Acylphosphatase and an antibody Fv: reading an interface mutant by mutant

Target, acylphosphatase from the Terrabacteria group: MDDSQESNQQIEATVYGLVQGVGFRATTLDQARALGITGWVRNLPDSTVRVLAQGSAKDLESLIAFLHQGPVGARVDRVAVEWTSIDQKYDTFTIGYRP
Starting antibody, heavy and light variable domains: VH: QVQLQESGPGLVKPSETLSLTCTVSGGSISRGSYFWGWIRQPPGKGLEWIGSILYAGTTFYNPSLKSRVTISVDTSKNQFSLKMNSMTAADTAVYYCARLPGYIIVRPNKRDSDDLGYWGQGTLVTVSS VL: QSALTQPPSVSGAPGQRVAISCTGSSANNLAGRIVHWYQQLPRTAPKLLIYGNDIRQSGVPDRFSGSQSGTSASLVITGLQPEDEADYFCQSLEGSSLVFVFGTGTKVTVL

In silico complex, binder last:
Amino acid sequence: MDDSQESNQQIEATVYGLVQGVGFRATTLDQARALGITGWVRNLPDSTVRVLAQGSAKDLESLIAFLHQGPVGARVDRVAVEWTSIDQKYDTFTIGYRP
Amino acid sequence: QVQLQESGPGLVKPSETLSLTCTVSGGSISRGSYFWGWIRQPPGKGLEWIGSILYAGTTFYNPSLKSRVTISVDTSKNQFSLKMNSMTAADTAVYYCARLPGYIIVRPNKRDSDDLGYWGQGTLVTVSS
Amino acid sequence: QSALTQPPSVSGAPGQRVAISCTGSSANNLAGRIVHWYQQLPRTAPKLLIYGNDIRQSGVPDRFSGSQSGTSASLVITGLQPEDEADYFCQSLEGSSLVFVFGTGTKVTVL
Repeated sequence: MDDSQESNQQIEATVYGLVQGVGFRATTLDQARALGITGWVRNLPDSTVRVLAQGSAKDLESLIAFLHQGPVGARVDRVAVEWTSIDQKYDTFTIGYRP
Repeated sequence: QVQLQESGPGLVKPSETLSLTCTVSGGSISRGSYFWGWIRQPPGKGLEWIGSILYAGTTFYNPSLKSRVTISVDTSKNQFSLKMNSMTAADTAVYYCARLPGYIIVRPNKRDSDDLGYWGQGTLVTVSS
Repeated sequence: QSALTQPPSVSGAPGQRVAISCTGSSANNLAGRIVHWYQQLPRTAPKLLIYGNDIRQSGVPDRFSGSQSGTSASLVITGLQPEDEADYFCQSLEGSSLVFVFGTGTKVTVL
């Protein structure tokens, strides 16, 4: 099975740094849609950005690279990434509103 | 348990291309956030990261070397490779391959898959006419 | 852009404590960054010692500890032993890119 074409992979990522209030969620949304990635991105109360993303391994690696770069104005200090099991499939990529 | 071994020529002429291969054994190049990297160390000097590659082929390069470096991965052979063009005497160094720590949160129950920082033994590459 | 700065050497007698600092430039300091530490015994490959600032790699004795505070990171060796004589390198990422940057290296001498 070709890993680059297997579209049922999932990551959960947390982005640390000066990453809120700099357009991070909006640019993550744009990147995810361009890659055909589904899931969501949210700001967390601890000033981090959290991402759940589903797609091919290759597309998820592209998203991981973007998360390390971030938008202009961000300072990304660390990205914590875990490859996780899919419990719920997402049809789109959305920005989460705060709980 | 995971072992990395560099292979390739130990002598390269000026202006020619270095080609090295890292073979991974005791484990596999698989899905994950491990960075499969190339690092060099000139004799008696410090470590310089050359570049890294992820499982599905995404590459990252040292900006000062990027114009002449290509890293590739072949998961079917459990190998990843370095090509460096336009070699000069300043490129003489021990070249290492390694599985470098990424930004992965270590899961409590994945002890063997969570071990990081495996390095090959290194191979000296001399650039000489 | 530039290598992380470490003292060129530190020394201590057996049983003593030594500390190795790791600092970035004023423009590219380590605030909020993750730092890893490597040990390189003479004529051998580097070995990952500490990752994620303070997490010891499997098999590393607890006399090795790492920390990150403000704009710098530190590796501390307590109960110094003759086999600890080696070069030690810190490593982090530069800026918001995936550019790996190593420190200049510190030789630890056991007296």

Acylphosphatases are small enzymes that split acyl phosphates. The site studied here combines helix residues of the target (D3, S4, A57, K58, E61, I64, A65, H68, Q69) with strand residues (Q9 and R75 to W83) and the loop residue A74. It therefore offers oily patches, charged side chains and exposed backbone. Antibody residues are marked heavy or light and numbered sequentially along each chain as shown.

Every structure and every verdict on binding below comes from computation, not from a laboratory measurement. Each mutant is compared with the baseline, the best-ranked design so far. A mutant that ranks better becomes the next baseline; any other is set aside.

Trial 1. In CDR-H2, what happens when heavy Y55F/G57Y is made?
Prediction: the double mutant ranks worse. In the baseline, heavy Y55 rests against the target's D3 and its backbone H-bonds to E61, while heavy G57 only grazes E61. The mutant has no reliable modelled pose, so its contacts cannot explain the result. One possible reason is bulk: G57Y puts a large ring where there was no side chain.

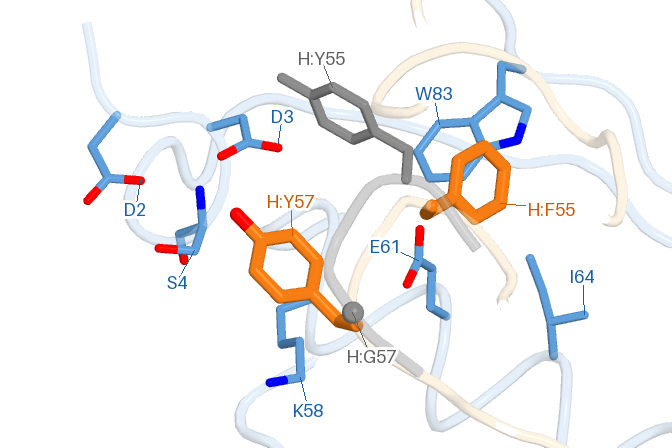
Close-up of heavy Y55F and G57Y, old side chains gray, new ones orange and target residues blue, including D3, E61 and W83, with the variant laid onto the earlier design's pose. These views use one predicted model apiece and draw its polar contacts as dashes; a bond that most other predictions lack is treated as absent in the text.

Trial 2. How does the baseline respond to heavy R107Y in CDR-H3 together with light S96T in CDR-L3?
Prediction: this pair is deleterious. Heavy R107 forms a salt bridge with the target's E82, and light S96 touches Q69. No dependable placement emerges for the mutant. Tyrosine carries no positive charge to pair with E82, which may contribute, though the two mutations are not separated.

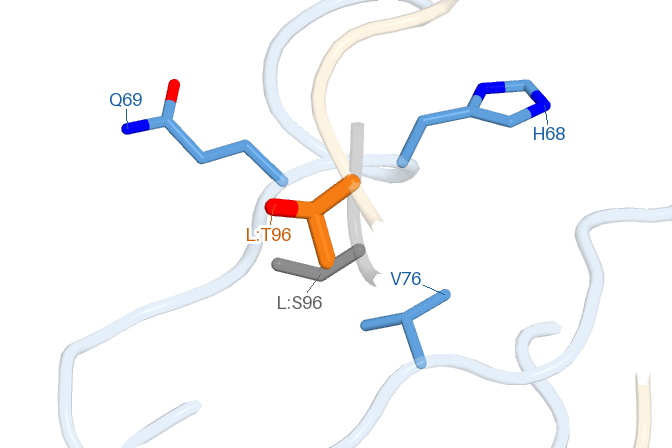
Close-up of light S96T, with the target's H68, Q69 and V76.

Trial 3. What do heavy I105W in CDR-H3 and light I34F in CDR-L1 do together?
Prediction: they weaken binding. Heavy I105 has no lasting contact with the target in this baseline, whereas light I34 lies against R78. The modelled position of the mutant is too uncertain to compare contacts. Both mutations swap an aliphatic side chain for a larger aromatic one, so crowding is a plausible but unproven cause.

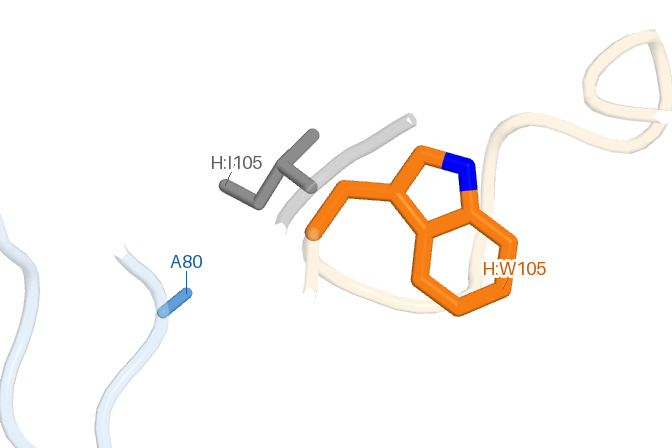
Close-up of heavy I105W, with the target's A80.

Trial 4. Can heavy Y55H in CDR-H2 and light S96V in CDR-L3 be accommodated?
Prediction: the mutant ranks worse than the baseline. Heavy Y55 starts out against D3 of the target, with its backbone H-bonded to E61; light S96 sits on Q69. The new side chains cannot be placed with confidence. Valine gives up serine's polar group beside the polar Q69, which may be part of the cost.

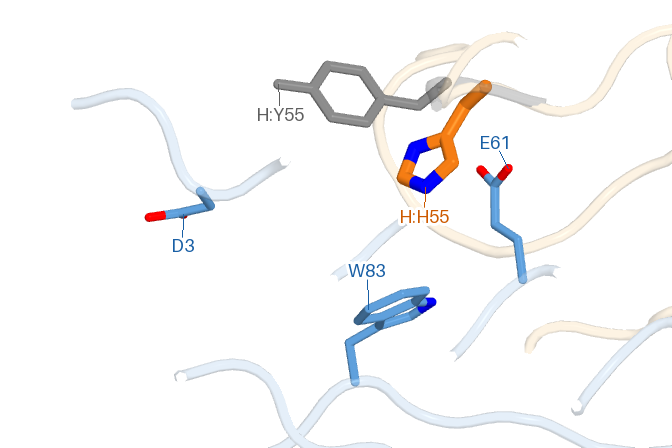
Close-up of heavy Y55H, with the target's D3, E61 and W83.

Trial 5. What follows from light G95A/S96Q, two neighboring mutations in CDR-L3?
Prediction: the pair is strongly beneficial, and the mutant becomes the new baseline. Light G95 merely brushes the target's V76; A95 packs against V76 and D77. Light S96 contacts Q69, while the side chain of Q96 H-bonds to the backbone of Q69 and A74 and also covers R75 and V76. Glutamine's longer polar side chain probably helps, but A95 may share the credit. The gain comes despite losing a backbone H-bond from heavy G32 to W83.

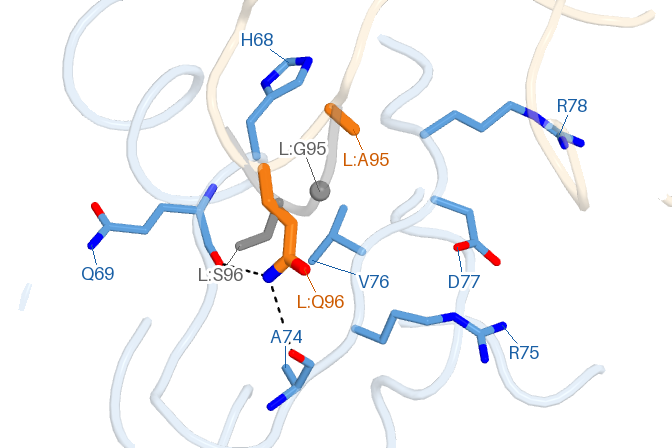
Close-up of light G95A and S96Q, with the target's Q69, A74, R75, V76 and D77.

Trial 6. With that baseline, how do heavy S33G in CDR-H1 and heavy L116F in CDR-H3 fare?
Prediction: the mutant ranks far worse. Heavy S33 makes only a glancing contact with V81 of the target, and heavy L116 makes no steady one. Neither new residue has a trustworthy modelled position. The contacts leave the size of the drop unexplained, although glycine's extra backbone freedom could loosen the loop.

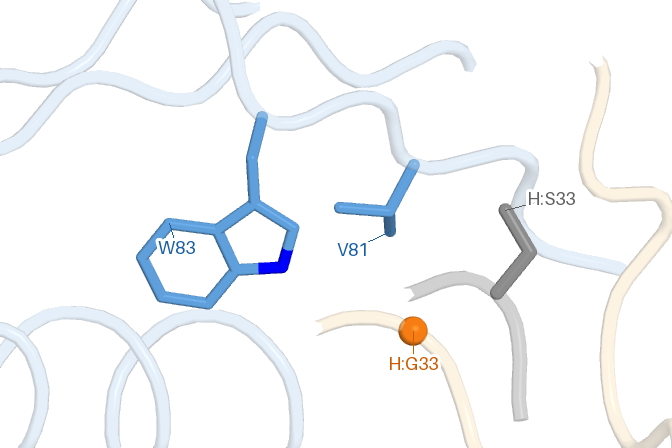
Close-up of heavy S33G, with the target's V81 and W83 and the variant laid onto the earlier design's pose.

Trial 7. What if heavy S33G is combined with Y103W in CDR-H3?
Prediction: the combination is strongly deleterious. In the baseline, heavy Y103 packs on the target's I64, H68 and V81, and S33 lightly touches V81. The model gives the mutant no secure pose, so what W103 does here cannot be read. S33G is again present in a poor result, but again with a partner.

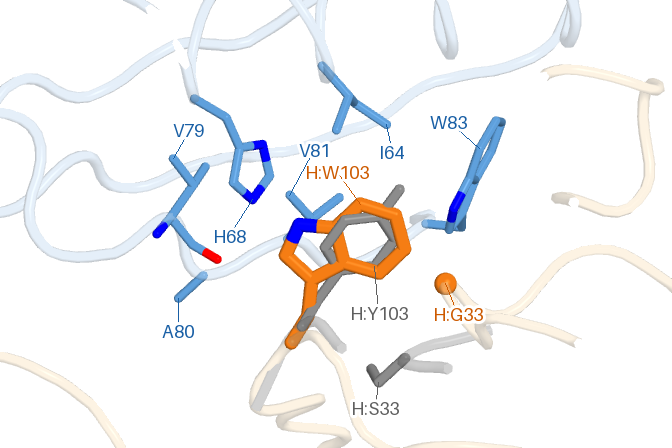
Close-up of heavy Y103W and S33G, with the target's I64, H68, A80, V81 and W83.

Trial 8. Does the interface tolerate heavy V106A in CDR-H3 with light Q96E in CDR-L3?
Prediction: binding is weakened by a wide margin. Light Q96 loses its side-chain H-bonds to the backbone of Q69 and A74 and its packing on R75 and V76; E96 only grazes Q69. The whole pose shifts: heavy Y103 leaves I64 and V81, while heavy I104 gains H68. Glutamate is about glutamine's size but negatively charged, so charge may matter here, though V106A could contribute.

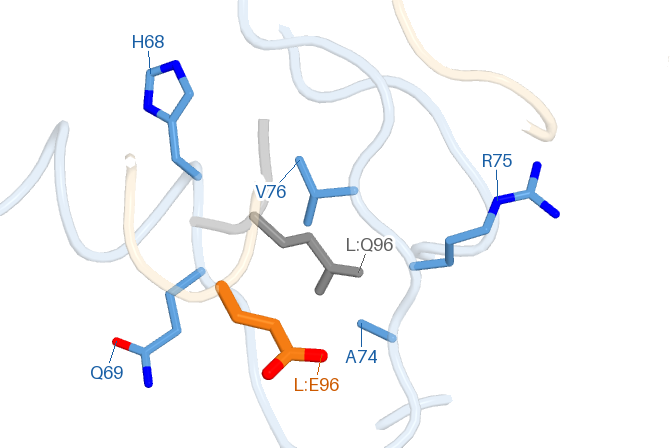
Close-up of light Q96E, with the target's H68, Q69, A74, R75 and V76.

Trial 9. What is the effect of heavy Y103W in CDR-H3 with light I34L in CDR-L1?
Prediction: the mutant ranks better and replaces the baseline. Heavy W103 keeps the packing of Y103 on the target's I64, H68 and V81, adds A80, and gains a side-chain H-bond to the backbone of V81. Light L34 still lies on R78, as I34 did. The larger aromatic surface of tryptophan is a likely source of the gain, but I34L is not tested apart from it.

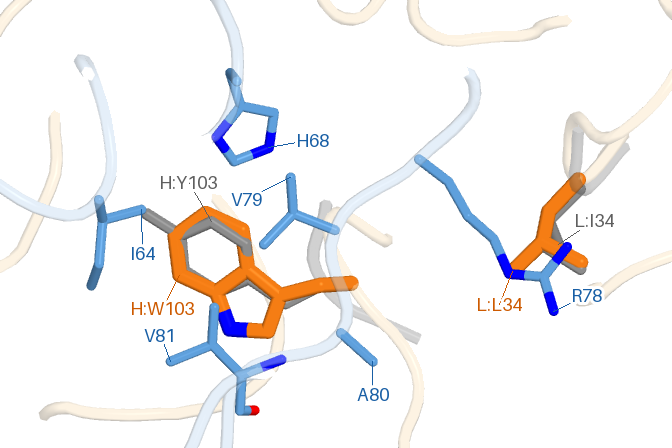
Close-up of heavy Y103W and light I34L, with the target's I64, H68, R78, A80 and V81.

Trial 10. How do heavy R107L in CDR-H3 and light V99A in CDR-L3 change this baseline?
Prediction: they are strongly deleterious. Neither position has a steady contact with the target before or after; the salt bridge once made by heavy R107 is already absent from this baseline. The losses appear elsewhere: the backbone H-bond from heavy Y55 to E61 and the side-chain H-bonds from light Q96 to the backbone of Q69 and A74. Heavy R31 gains contact with Q9. An indirect effect seems likely, but its route is unclear.

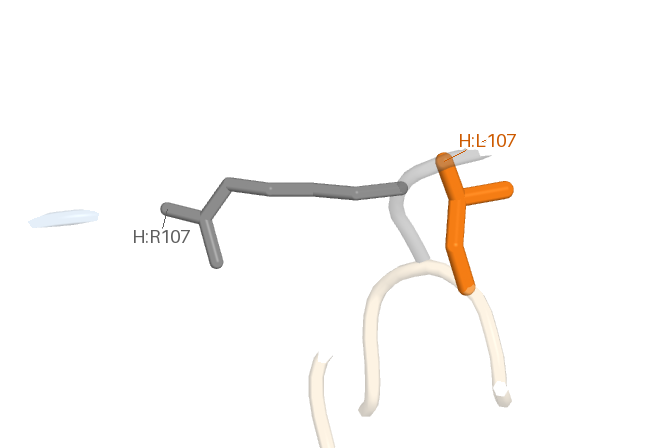
Close-up of heavy R107L, with the old binder laid onto the new pose and no target residue close enough to be drawn.

Trial 11. What does heavy Y55F in CDR-H2 do when paired with light V99A in CDR-L3?
Prediction: the mutant ranks far worse. The side chain of heavy Y55 H-bonds to the target's D3 and packs on D3 and A57, and its backbone H-bonds to E61. F55 keeps A57 and picks up W83 but loses the rest, as expected for the D3 H-bond once the hydroxyl is gone. Light Q96 also loses its H-bond to A74 and its contact with R75, and heavy I105 leaves E82. A new H-bond from heavy S33 to W83 does not compensate. V99A, which touches nothing directly, may share the blame.

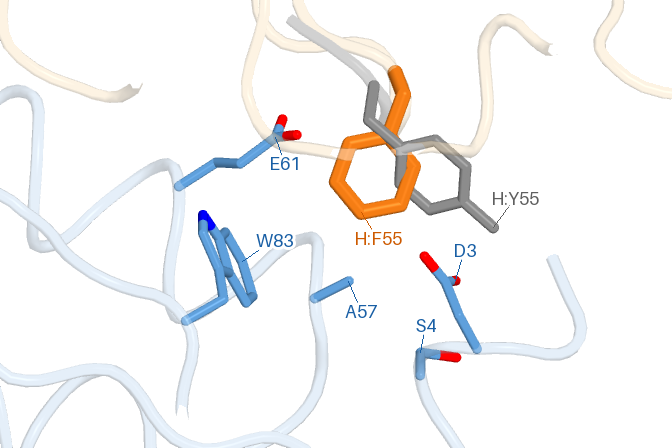
Close-up of heavy Y55F, with the target's D3, S4, A57, E61 and W83.

Trial 12. How does heavy S33G/L116F behave in the current baseline, which carries W103?
Prediction: it is again strongly deleterious. Heavy S33 still only skims V81 of the target, and heavy L116 still has no steady contact. The mutant again lacks a believable placement, so the contacts offer no explanation. The repeat suggests that the problem does not depend on having tyrosine at heavy 103, but it does not say which mutation causes it.

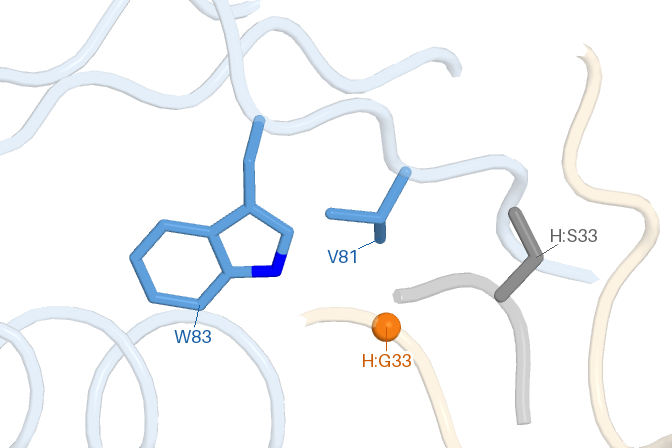
Close-up of heavy S33G, with the target's V81 and W83 and the variant laid onto the earlier design's pose.

Trial 13. What happens in CDR-L3 with light A95Q/L98V?
Prediction: binding is greatly weakened. Light A95 packs on the target's V76, but Q95 just grazes it. Light L98 covers A65 and H68, whereas V98 holds no steady contact, perhaps because valine is shorter. Heavy W103 also loses V81, heavy I105 loses E82, and light Q96 loses R75. The two mutations cannot be ranked against each other.

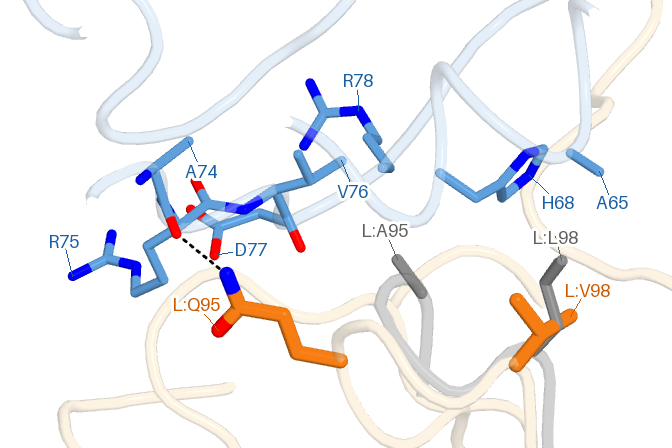
Close-up of light A95Q and L98V, with the target's A65, H68, R75, V76 and D77.

Trial 14. Can heavy I105L in CDR-H3 and light L34F in CDR-L1 replace the baseline residues?
Prediction: the double mutant ranks far worse. Heavy I105 packs on the target's E82 in this baseline; L105 has no steady contact. Light F34 still packs on R78, as L34 does. Leucine and isoleucine are equally oily but differently shaped, so shape may matter at heavy 105. The cost of F34, if any, does not show in its own contact.

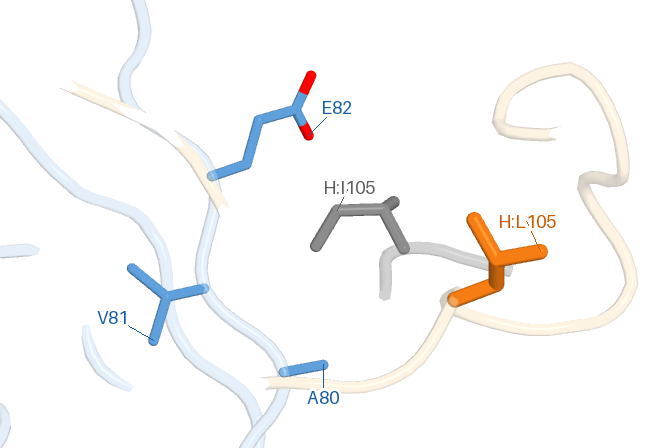
Close-up of heavy I105L, with the target's A80, V81 and E82.

Trial 15. How well does the heavy chain manage with R31Q in CDR-H1 and Y55T in CDR-H2?
Prediction: the pair is strongly deleterious. Heavy R31 H-bonds to the target's Q9 and packs on W83, while heavy Y55 holds D3, A57 and E61. The mutant has no firm modelled pose. Both replacements are smaller, and threonine has no aromatic ring to cover A57, so lost contact surface is a reasonable inference.

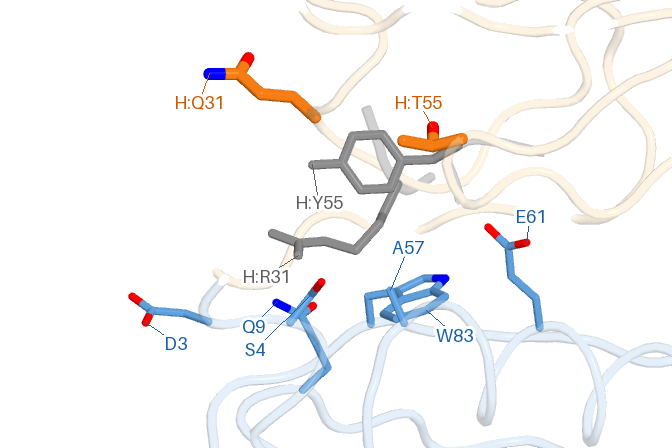
Close-up of heavy Y55T and R31Q, with the target's D3, Q9, A57, E61 and W83.

Trial 16. What is the result of heavy W103M in CDR-H3 with light L98N in CDR-L3?
Prediction: this mutant ranks far below the baseline. Heavy W103 covers I64, H68, A80 and V81 of the target and H-bonds to the V81 backbone; light L98 packs on A65 and H68. Neither replacement can be positioned reliably. Asparagine is polar where leucine meets the oily A65, and methionine lacks an aromatic ring, so either could be costly.

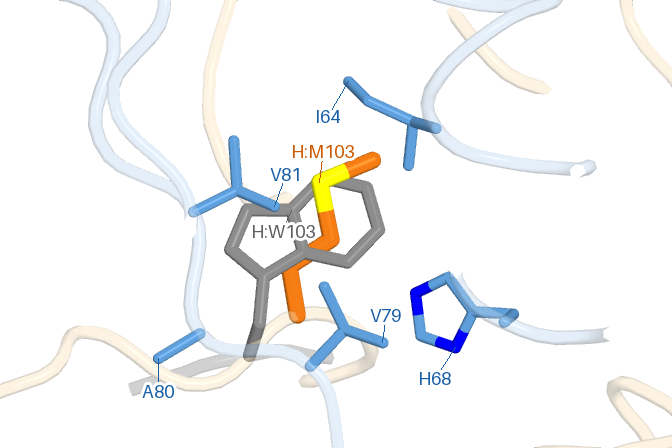
Close-up of heavy W103M, with the target's I64, H68, A80 and V81.

Trial 17. How does heavy W103F in CDR-H3 perform alongside light L34V in CDR-L1?
Prediction: the mutations weaken binding by a large margin. Heavy F103 still packs on the target's I64, H68 and V81 but loses A80 and the side-chain H-bond to the V81 backbone. Phenylalanine is smaller than tryptophan and has no polar group, which fits both losses. Light V34 barely reaches R78, and heavy A56 leaves K58, so the drop is not due to F103 alone with any certainty.

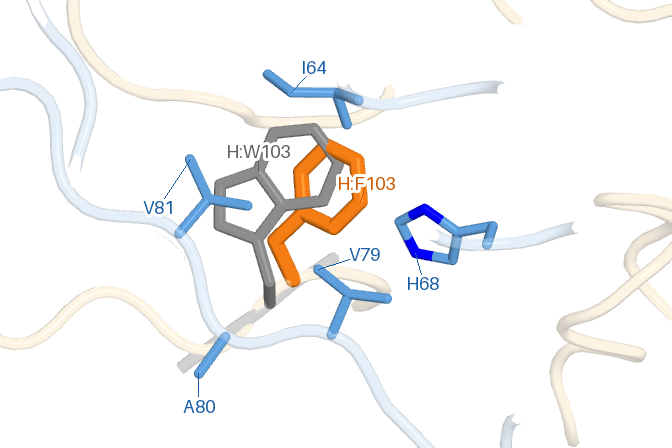
Close-up of heavy W103F, with the target's I64, H68, A80 and V81.

The best design overall is the mutant from trial 9, which carries heavy Y103W and light I34L/G95A/S96Q. It is predicted to bind far better than the starting antibody.
Final antibody, heavy and light variable domains: VH: QVQLQESGPGLVKPSETLSLTCTVSGGSISRGSYFWGWIRQPPGKGLEWIGSILYAGTTFYNPSLKSRVTISVDTSKNQFSLKMNSMTAADTAVYYCARLPGWIIVRPNKRDSDDLGYWGQGTLVTVSS VL: QSALTQPPSVSGAPGQRVAISCTGSSANNLAGRLVHWYQQLPRTAPKLLIYGNDIRQSGVPDRFSGSQSGTSASLVITGLQPEDEADYFCQSLEAQSLVFVFGTGTKVTVL

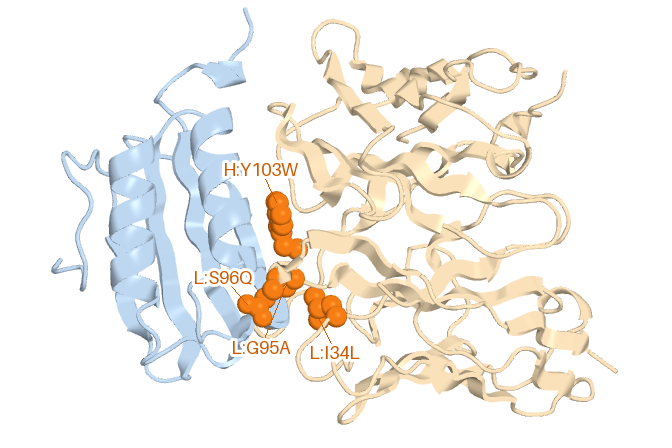
The whole final complex, with the target pale blue, the binder pale orange and the side chains that differ from the start shown as orange spheres.

What this target wants from a binder

The predictions favor a broad aromatic side chain at heavy 103, set against the target's I64, H68, A80 and V81. Tryptophan is in the best design, and the mutants with phenylalanine or methionine there rank far worse. Tryptophan also fails beside S33G, so its surroundings matter.

They favor tyrosine at heavy 55, where it reaches D3, A57 and E61; phenylalanine, histidine and threonine all appear in worse-ranked mutants. Nearby, heavy L54, A56 and T58 gather around E61, and heavy F60 covers A65, but these four are never varied.

On the light chain, the predictions favor a long, neutral, polar side chain at 96 to meet the backbone of Q69 and A74. Threonine, valine and glutamate all accompany poorer rankings. Small alanine suits 95, and leucine suits 98 against A65 and H68. At 34, leucine on R78 is in the best design, while phenylalanine and valine appear only in losing mutants.

The predictions advise against glycine at heavy 33, changes to isoleucine at heavy 105, and alanine at light 99, even where direct contact is slight or absent. Arginine at heavy 31 and 107 also looks worth keeping, on thinner evidence. Every mutant here carries two mutations, so these are leads to test singly rather than settled rules.